Biochemist: What surface of the target, a bacterial reactive intermediate/imine deaminase, does this antibody Fv cover? Here are the sequences, numbered sequentially along each chain.

Target: MGHKGWTSKVAGPAIGPYRQATEAGGVVYLSGQLALDEAGNLMNGTVAEQTRKALERAQSLLREGGLTLADVVKATVFLTDLKTFPEMNGVYAEFFPQDPPSRSTIQVAGLPKGGAVEIELLARRPGS

Starting Fv: VH: QVQLVQSGAEVKKPGSSVKVSCKASGYTPTYLSYSWVRQAPGQGLEWMGRIFHHVDGSNYAQKFQGRVTITADKSTSTAYMELSSLRSEDTAVYYCARREYDSSTGETSEYWGQGTTVTVSS VL: QSVLTQPPSASGTPGQRVTISCSGSSSNMEWTLVNWYQQLPGTAPKLLIYDNKRRPRGVPDRFSGSKSGTSASLAISGLQSEDEADYYCAALGDDGTTFVFGGGIKLTVL

Structure prediction before any mutation:
Amino acid sequence: MGHKGWTSKVAGPAIGPYRQATEAGGVVYLSGQLALDEAGNLMNGTVAEQTRKALERAQSLLREGGLTLADVVKATVFLTDLKTFPEMNGVYAEFFPQDPPSRSTIQVAGLPKGGAVEIELLARRPGS
Amino acid sequence: QVQLVQSGAEVKKPGSSVKVSCKASGYTPTYLSYSWVRQAPGQGLEWMGRIFHHVDGSNYAQKFQGRVTITADKSTSTAYMELSSLRSEDTAVYYCARREYDSSTGETSEYWGQGTTVTVSS
Amino acid sequence: QSVLTQPPSASGTPGQRVTISCSGSSSNMEWTLVNWYQQLPGTAPKLLIYDNKRRPRGVPDRFSGSKSGTSASLAISGLQSEDEADYYCAALGDDGTTFVFGGGIKLTVL
């Protein structure tokens, strides 16, 4: 069976062999989101600023698929420096004020384009 | 410069409800939240809850869950806090605060209303 | 559902530097951002420091914040009589979504 795939204006097209969002069996899988502008360039900034942009992009992908952040059931946060967890988490809490998803947060050796934060979301389509 | 003006003082009987308004003037950024904080006479600050505009969601301190409802009307730039099943220990000054993030400068601002005295007496 | 602990009072004389503390229990304090509020008598609170150490526009640089481990500090250099106020720390609770205030500390300027 094939997978439905899409993107959004804010998240822009994939810049490699992946889709920004795919859906199978009522589960929506988002590619990990970096703090990229619509042209795919990293928007340099603090971890807080990069977290906000990454979550804006993820939110736009969910909305394009007819979902909201309230439909997210799992989040994975990749940081290049775990000492920046408070900056990430402060912004993250503004996007998940109610019934937040399960979450993993880990430190990685590096992220594409020199990013400081990458966020991957899994959502469940309501009624499935 | 944002200014928050709250509704006037209220005297309530136990078991009733109160709804306090908080009207903002001036510029409205994309990222903002309204928080409600109360202070009983001679006591410290107590956080009640907040509502976020960018995700249209709210959360409440566990103590107030089920009794408090925080809403915002974007067309009038007004936030509301409603507290039900009032008792004498709810006598306090109730403050609204609006926290804003300016994505162009990366700066945070926070503005507070003047407070609303709610007195609950039998 | 964390508790933020502050001593009930502190004092200093004009021109001195004072440090006001805020401690988390064995909770998530180490992993959260601390805000500081000043409340002058009879007035609404004012945000003094956010995100551990950042100052909003209009707050003088003689106010500074820091955090180490489970303890946060507000330092006031060049103490002035108008600094006599209640000071509160605030942070996300253990649920990571709701906020908690410390009990507050009354600063007296002698």

Structural biologist: It covers a helical face and an adjoining loop. All structures and binding outcomes here are computed, not measured. VH Y31 and Y101 lie against a charged patch formed by target E49, R52 and E56. VH F52, H54 and V55 gather around target E94, F95 and P97, while VH S58 and N59 hydrogen-bond to the loop. VL W31 and L33 cover target L82, F85, P86 and E87.

Biochemist: Does the variant with VH T30R and VL T97L bind less well than the starting sequence?

Structural biologist: No, it is predicted to bind better, and becomes the parent sequence. In CDR-L3, threonine only grazes target F96 and P97, whereas leucine rests against target P97 and P100, a plausible match of nonpolar surfaces. In CDR-H1, threonine has no steady contact, and arginine brings a like charge near target R63. The leucine looks more helpful, but the replacements arrive together, so neither can take the credit.

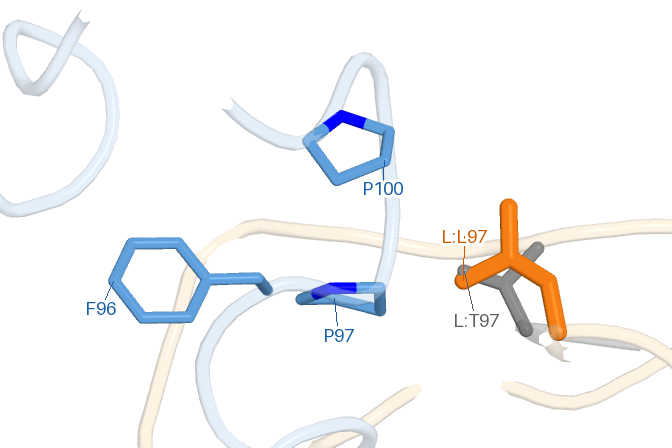
VL T97L beside target F96, P97 and P100, with the old side chain gray, the new one orange and target residues blue. In every panel, a dashed line is a polar contact in that particular model; the text goes by what most predictions agree on, which may be fewer bonds.

Biochemist: Is VH G57Y with VL W31H/L97A a gain in affinity?

Structural biologist: No, predicted affinity falls sharply. In the parent sequence, VH G57 skims target P97 and Q98, VL W31 lies against target L82 and F85, and VL L97 meets the prolines. The variant has no reliable placement, so its contacts are unknown. Added bulk in CDR-H2, reduced nonpolar surface in VL, or both could be responsible.

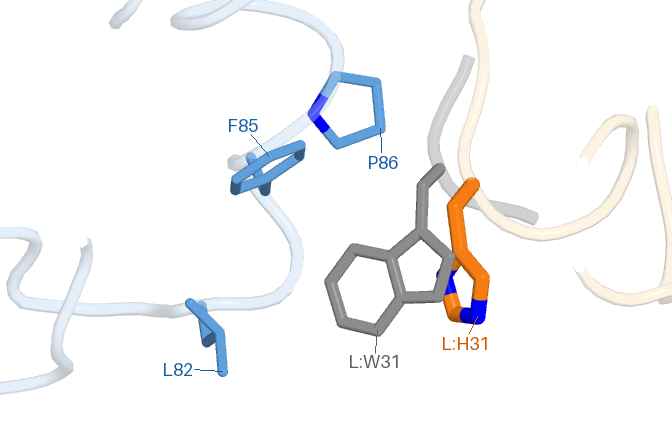
VL W31H, laid onto the earlier design's pose, with target L82, F85 and P86.

Biochemist: Does VH Y101E bind more tightly or more loosely than the parent sequence?

Structural biologist: More loosely, by prediction. This CDR-H3 tyrosine leans on target R52. Glutamate forms a salt bridge with that arginine but also approaches the negative target E94. Elsewhere, the VH G106 backbone gains a hydrogen bond to target E49, and VH Y31 loses its packing against target F95. Repulsion and lost packing probably outweigh the new bonds.

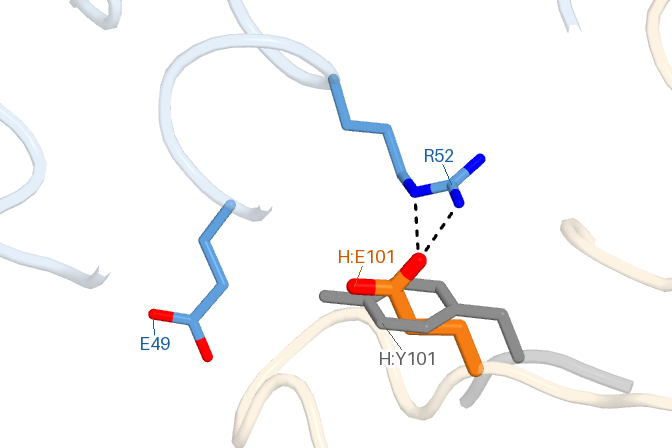
VH Y101E with target E49 and R52.

Biochemist: Does VH L32P/G57A with VL L97T bind less well?

Structural biologist: Yes, less well in the model. VL threonine merely brushes target F96 and P97, giving up leucine's packing on the prolines. VH position 32 has no steady contact either way, and VH A57 only grazes target P97. VH Y31 loses contact with target F95, although the VH H54 backbone gains a hydrogen bond to target R63, VH Y101 meets target E49, and VH R30 is no longer near target R63. The cause cannot be assigned to one replacement.

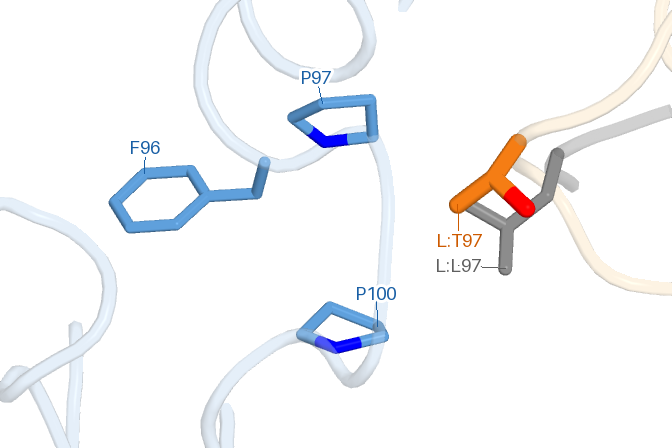
VL L97T with target F96, P97 and P100.

Biochemist: Is VH G106S a gain-of-affinity replacement?

Structural biologist: Yes, predicted affinity improves, and it is carried forward. Glycine in CDR-H3 hardly reaches target E49, while serine sits against it and forms a hydrogen bond. A small hydroxyl donor suits a carboxylate, which probably explains the gain.

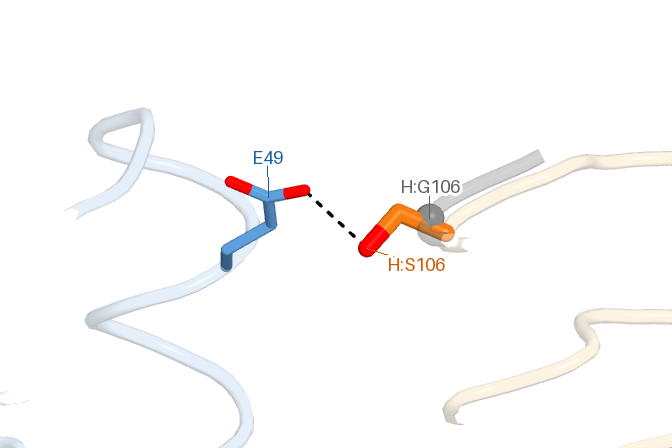
VH G106S with target E49.

Biochemist: Does VH G57Y alone make binding tighter or looser?

Structural biologist: Much looser, the model predicts. Glycine lies lightly against target P97 and Q98, and with tyrosine no dependable binding arrangement emerges. There may be no room for a ring, or CDR-H2 may need glycine's backbone freedom. This replacement could by itself account for the earlier loss alongside VL W31H/L97A, though that does not clear those two.

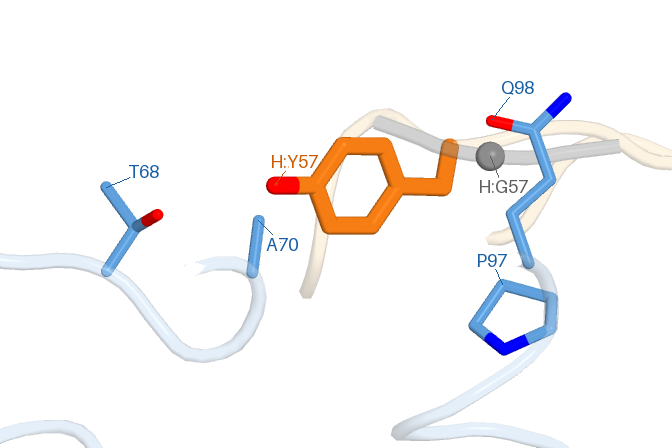
VH G57Y with target T68, A70, P97 and Q98.

Biochemist: Does the VL L97Y variant bind less well than the parent sequence?

Structural biologist: No, it is expected to bind about as well, so leucine stays. Tyrosine keeps the packing against target P100 but not target P97. The larger side chain seems to be accommodated without adding any advantage.

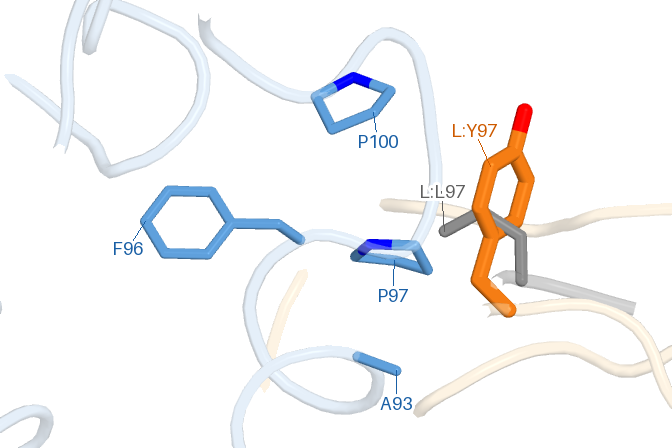
VL L97Y with target A93, F96, P97 and P100.

Biochemist: Does VH H54M raise affinity?

Structural biologist: No, computed affinity is essentially unchanged, and histidine remains. This CDR-H2 histidine contacts target E94 and F95 and hydrogen-bonds to the backbone of that glutamate. Methionine retains only the packing against target F95. Its flexible, nonpolar side chain suits an aromatic neighbor, which may offset the lost bond.

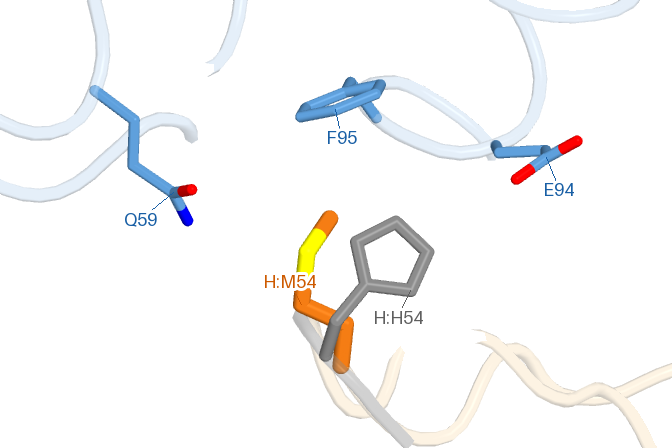
VH H54M with target Q59, E94 and F95.

Biochemist: Would VH S58T/E107Q hold the target more tightly or more loosely?

Structural biologist: Far more loosely, according to the prediction. VH S58 bonds through its backbone to target Q98, while VH E107 in CDR-H3 has no lasting contact. The variant cannot be placed with confidence. Threonine's extra methyl group at the interface is a suspect, but the two effects are not separated.

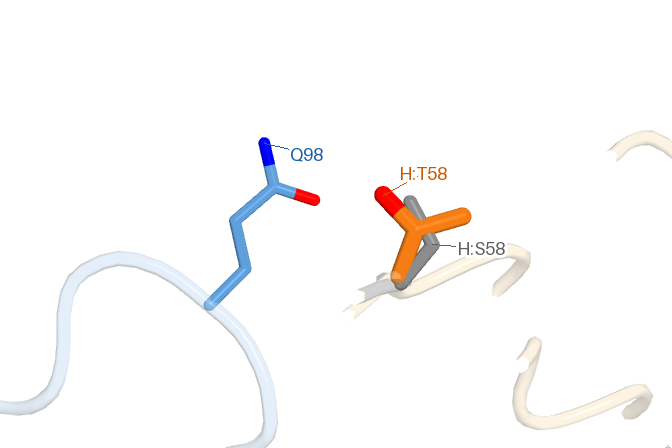
VH S58T, laid onto the earlier design's pose, with target Q98.

Biochemist: Does VH S58V bind less well?

Structural biologist: Yes, its modelled binding is far weaker. The backbone hydrogen bond to target Q98 survives, so the contacts do not explain the loss. Valine and threonine both branch at the beta carbon, which this part of CDR-H2 may tolerate poorly.

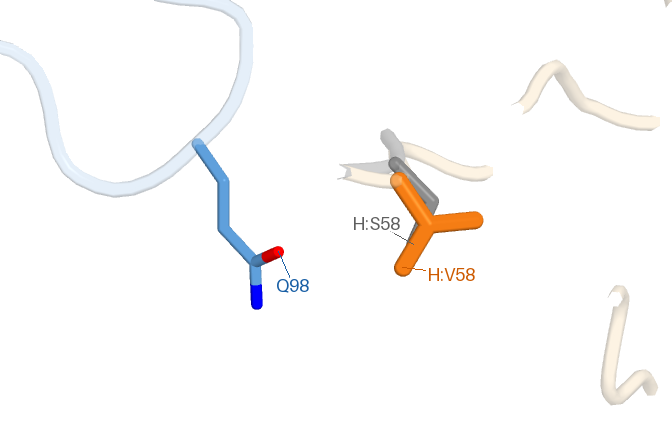
VH S58V with target Q98.

Biochemist: Is VH S103E with VL T32N/R54K a gain in affinity?

Structural biologist: Yes, predicted affinity rises, and all three enter the parent sequence. In CDR-L1, threonine only skims target P86, whereas asparagine hydrogen-bonds to target N89, a natural pairing of amides. VL position 54 in CDR-L2 has no steady contact before or after. VH position 103 goes from no steady contact to placing a negative charge near target E56. The variant also loses a hydrogen bond between VH R30 and target Q59, and VH Y31's packing on target E56. The asparagine is a plausible source of the gain, but is not isolated.

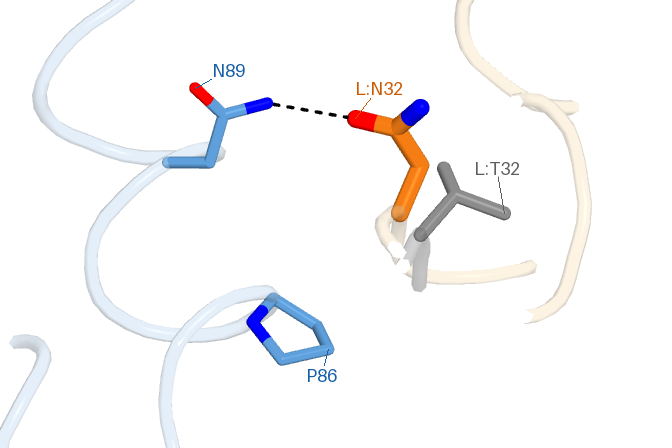
VL T32N with target P86 and N89.

Biochemist: Is binding tighter or looser with VH N59Y/Y101K and VL L92Q?

Structural biologist: Far looser in the prediction, with no trustworthy pose. In the parent sequence, VH N59 hydrogen-bonds to the backbone of target P97, VH Y101 rests on target R52, and VL L92 brushes target N89 and A93. Losing the asparagine's bond or putting lysine beside arginine could each be costly, and the glutamine may contribute too.

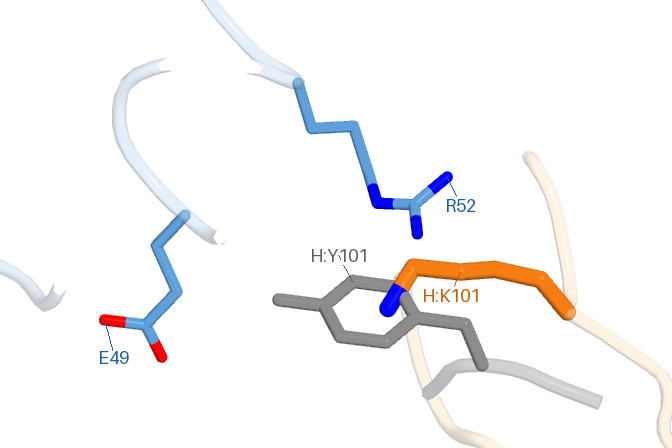
VH Y101K, laid onto the earlier design's pose, with target E49 and R52.

Biochemist: Does VH H53L bind less well than the parent sequence?

Structural biologist: No, it is predicted to bind better, and is kept. Neither residue makes steady contact with the target, so contacts offer no explanation. Leucine might help shape CDR-H2 between the contacting VH F52 and H54, but that is conjecture.

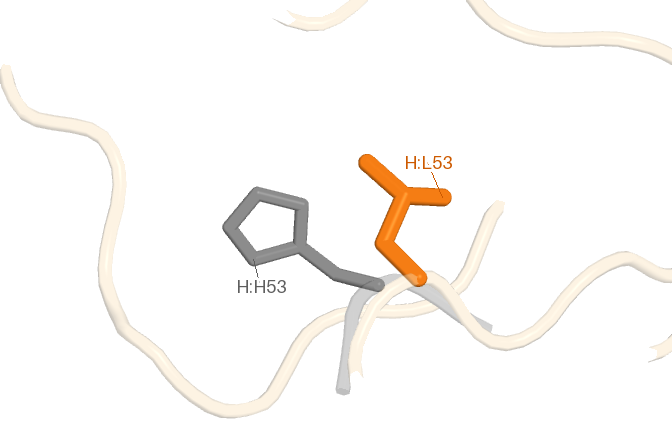
VH H53L, with no target residue close enough to be drawn.

Biochemist: Is VL L97T on its own a gain-of-affinity replacement?

Structural biologist: No, expected affinity is about the same, and leucine is retained. Like tyrosine, threonine keeps the packing against target P100 and gives up that against target P97. This points toward VH L32P/G57A as the cause of the earlier loss in combination, although the parent sequence now differs.

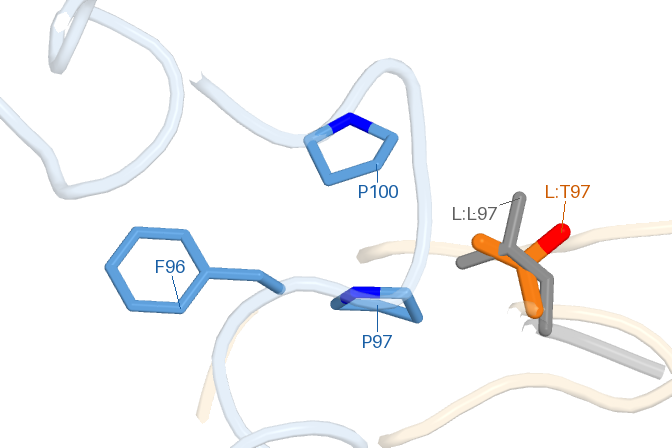
VL L97T with target F96, P97 and P100.

Biochemist: Which design comes out best overall?

Structural biologist: The one with VH T30R/H53L/S103E/G106S and VL T32N/R54K/T97L. It is predicted to bind far better than the start, with a confidently modelled interface. In this complex VH R30 forms a salt bridge with target E56, and VH Y31 again rests against that glutamate, though VH E103 remains close to it.

Final Fv: VH: QVQLVQSGAEVKKPGSSVKVSCKASGYTPRYLSYSWVRQAPGQGLEWMGRIFLHVDGSNYAQKFQGRVTITADKSTSTAYMELSSLRSEDTAVYYCARREYDESTSETSEYWGQGTTVTVSS VL: QSVLTQPPSASGTPGQRVTISCSGSSSNMEWNLVNWYQQLPGTAPKLLIYDNKKRPRGVPDRFSGSKSGTSASLAISGLQSEDEADYYCAALGDDGLTFVFGGGIKLTVL

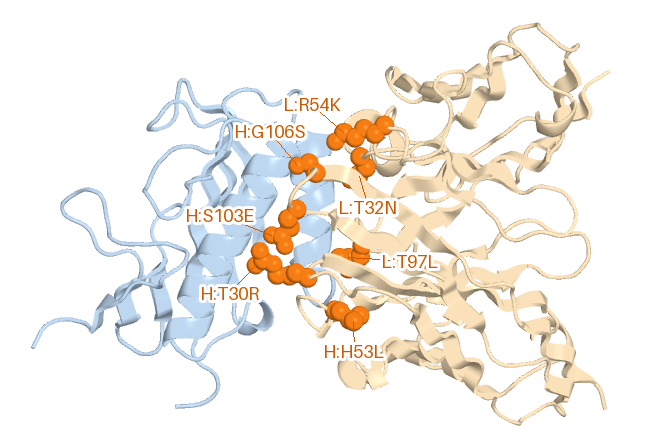
The whole final complex, with the target pale blue, the binder pale orange and side chains that differ from the start as orange spheres.

Biochemist: What does this target want from a binder?

Structural biologist: On the charged helix, the predictions favor tyrosine at VH 101 against target R52 and a small hydrogen-bond donor at VH 106 for target E49. Along the target loop, they favor glycine at VH 57 and serine at VH 58, with leucine at VH 53 apparently helping indirectly. The best design also keeps aromatic packing from VH Y31, VH F52 and VL W31, and amide hydrogen bonds from VH N59 and VL N32, though none is varied alone. There is latitude at VH 54, where histidine or methionine covers target F95, and at VL 97, where leucine, tyrosine or threonine can reach target P100. The predictions argue against a bulky ring at VH 57, beta branching at VH 58, and trading the VH 101 ring for a charge, even one that makes a salt bridge.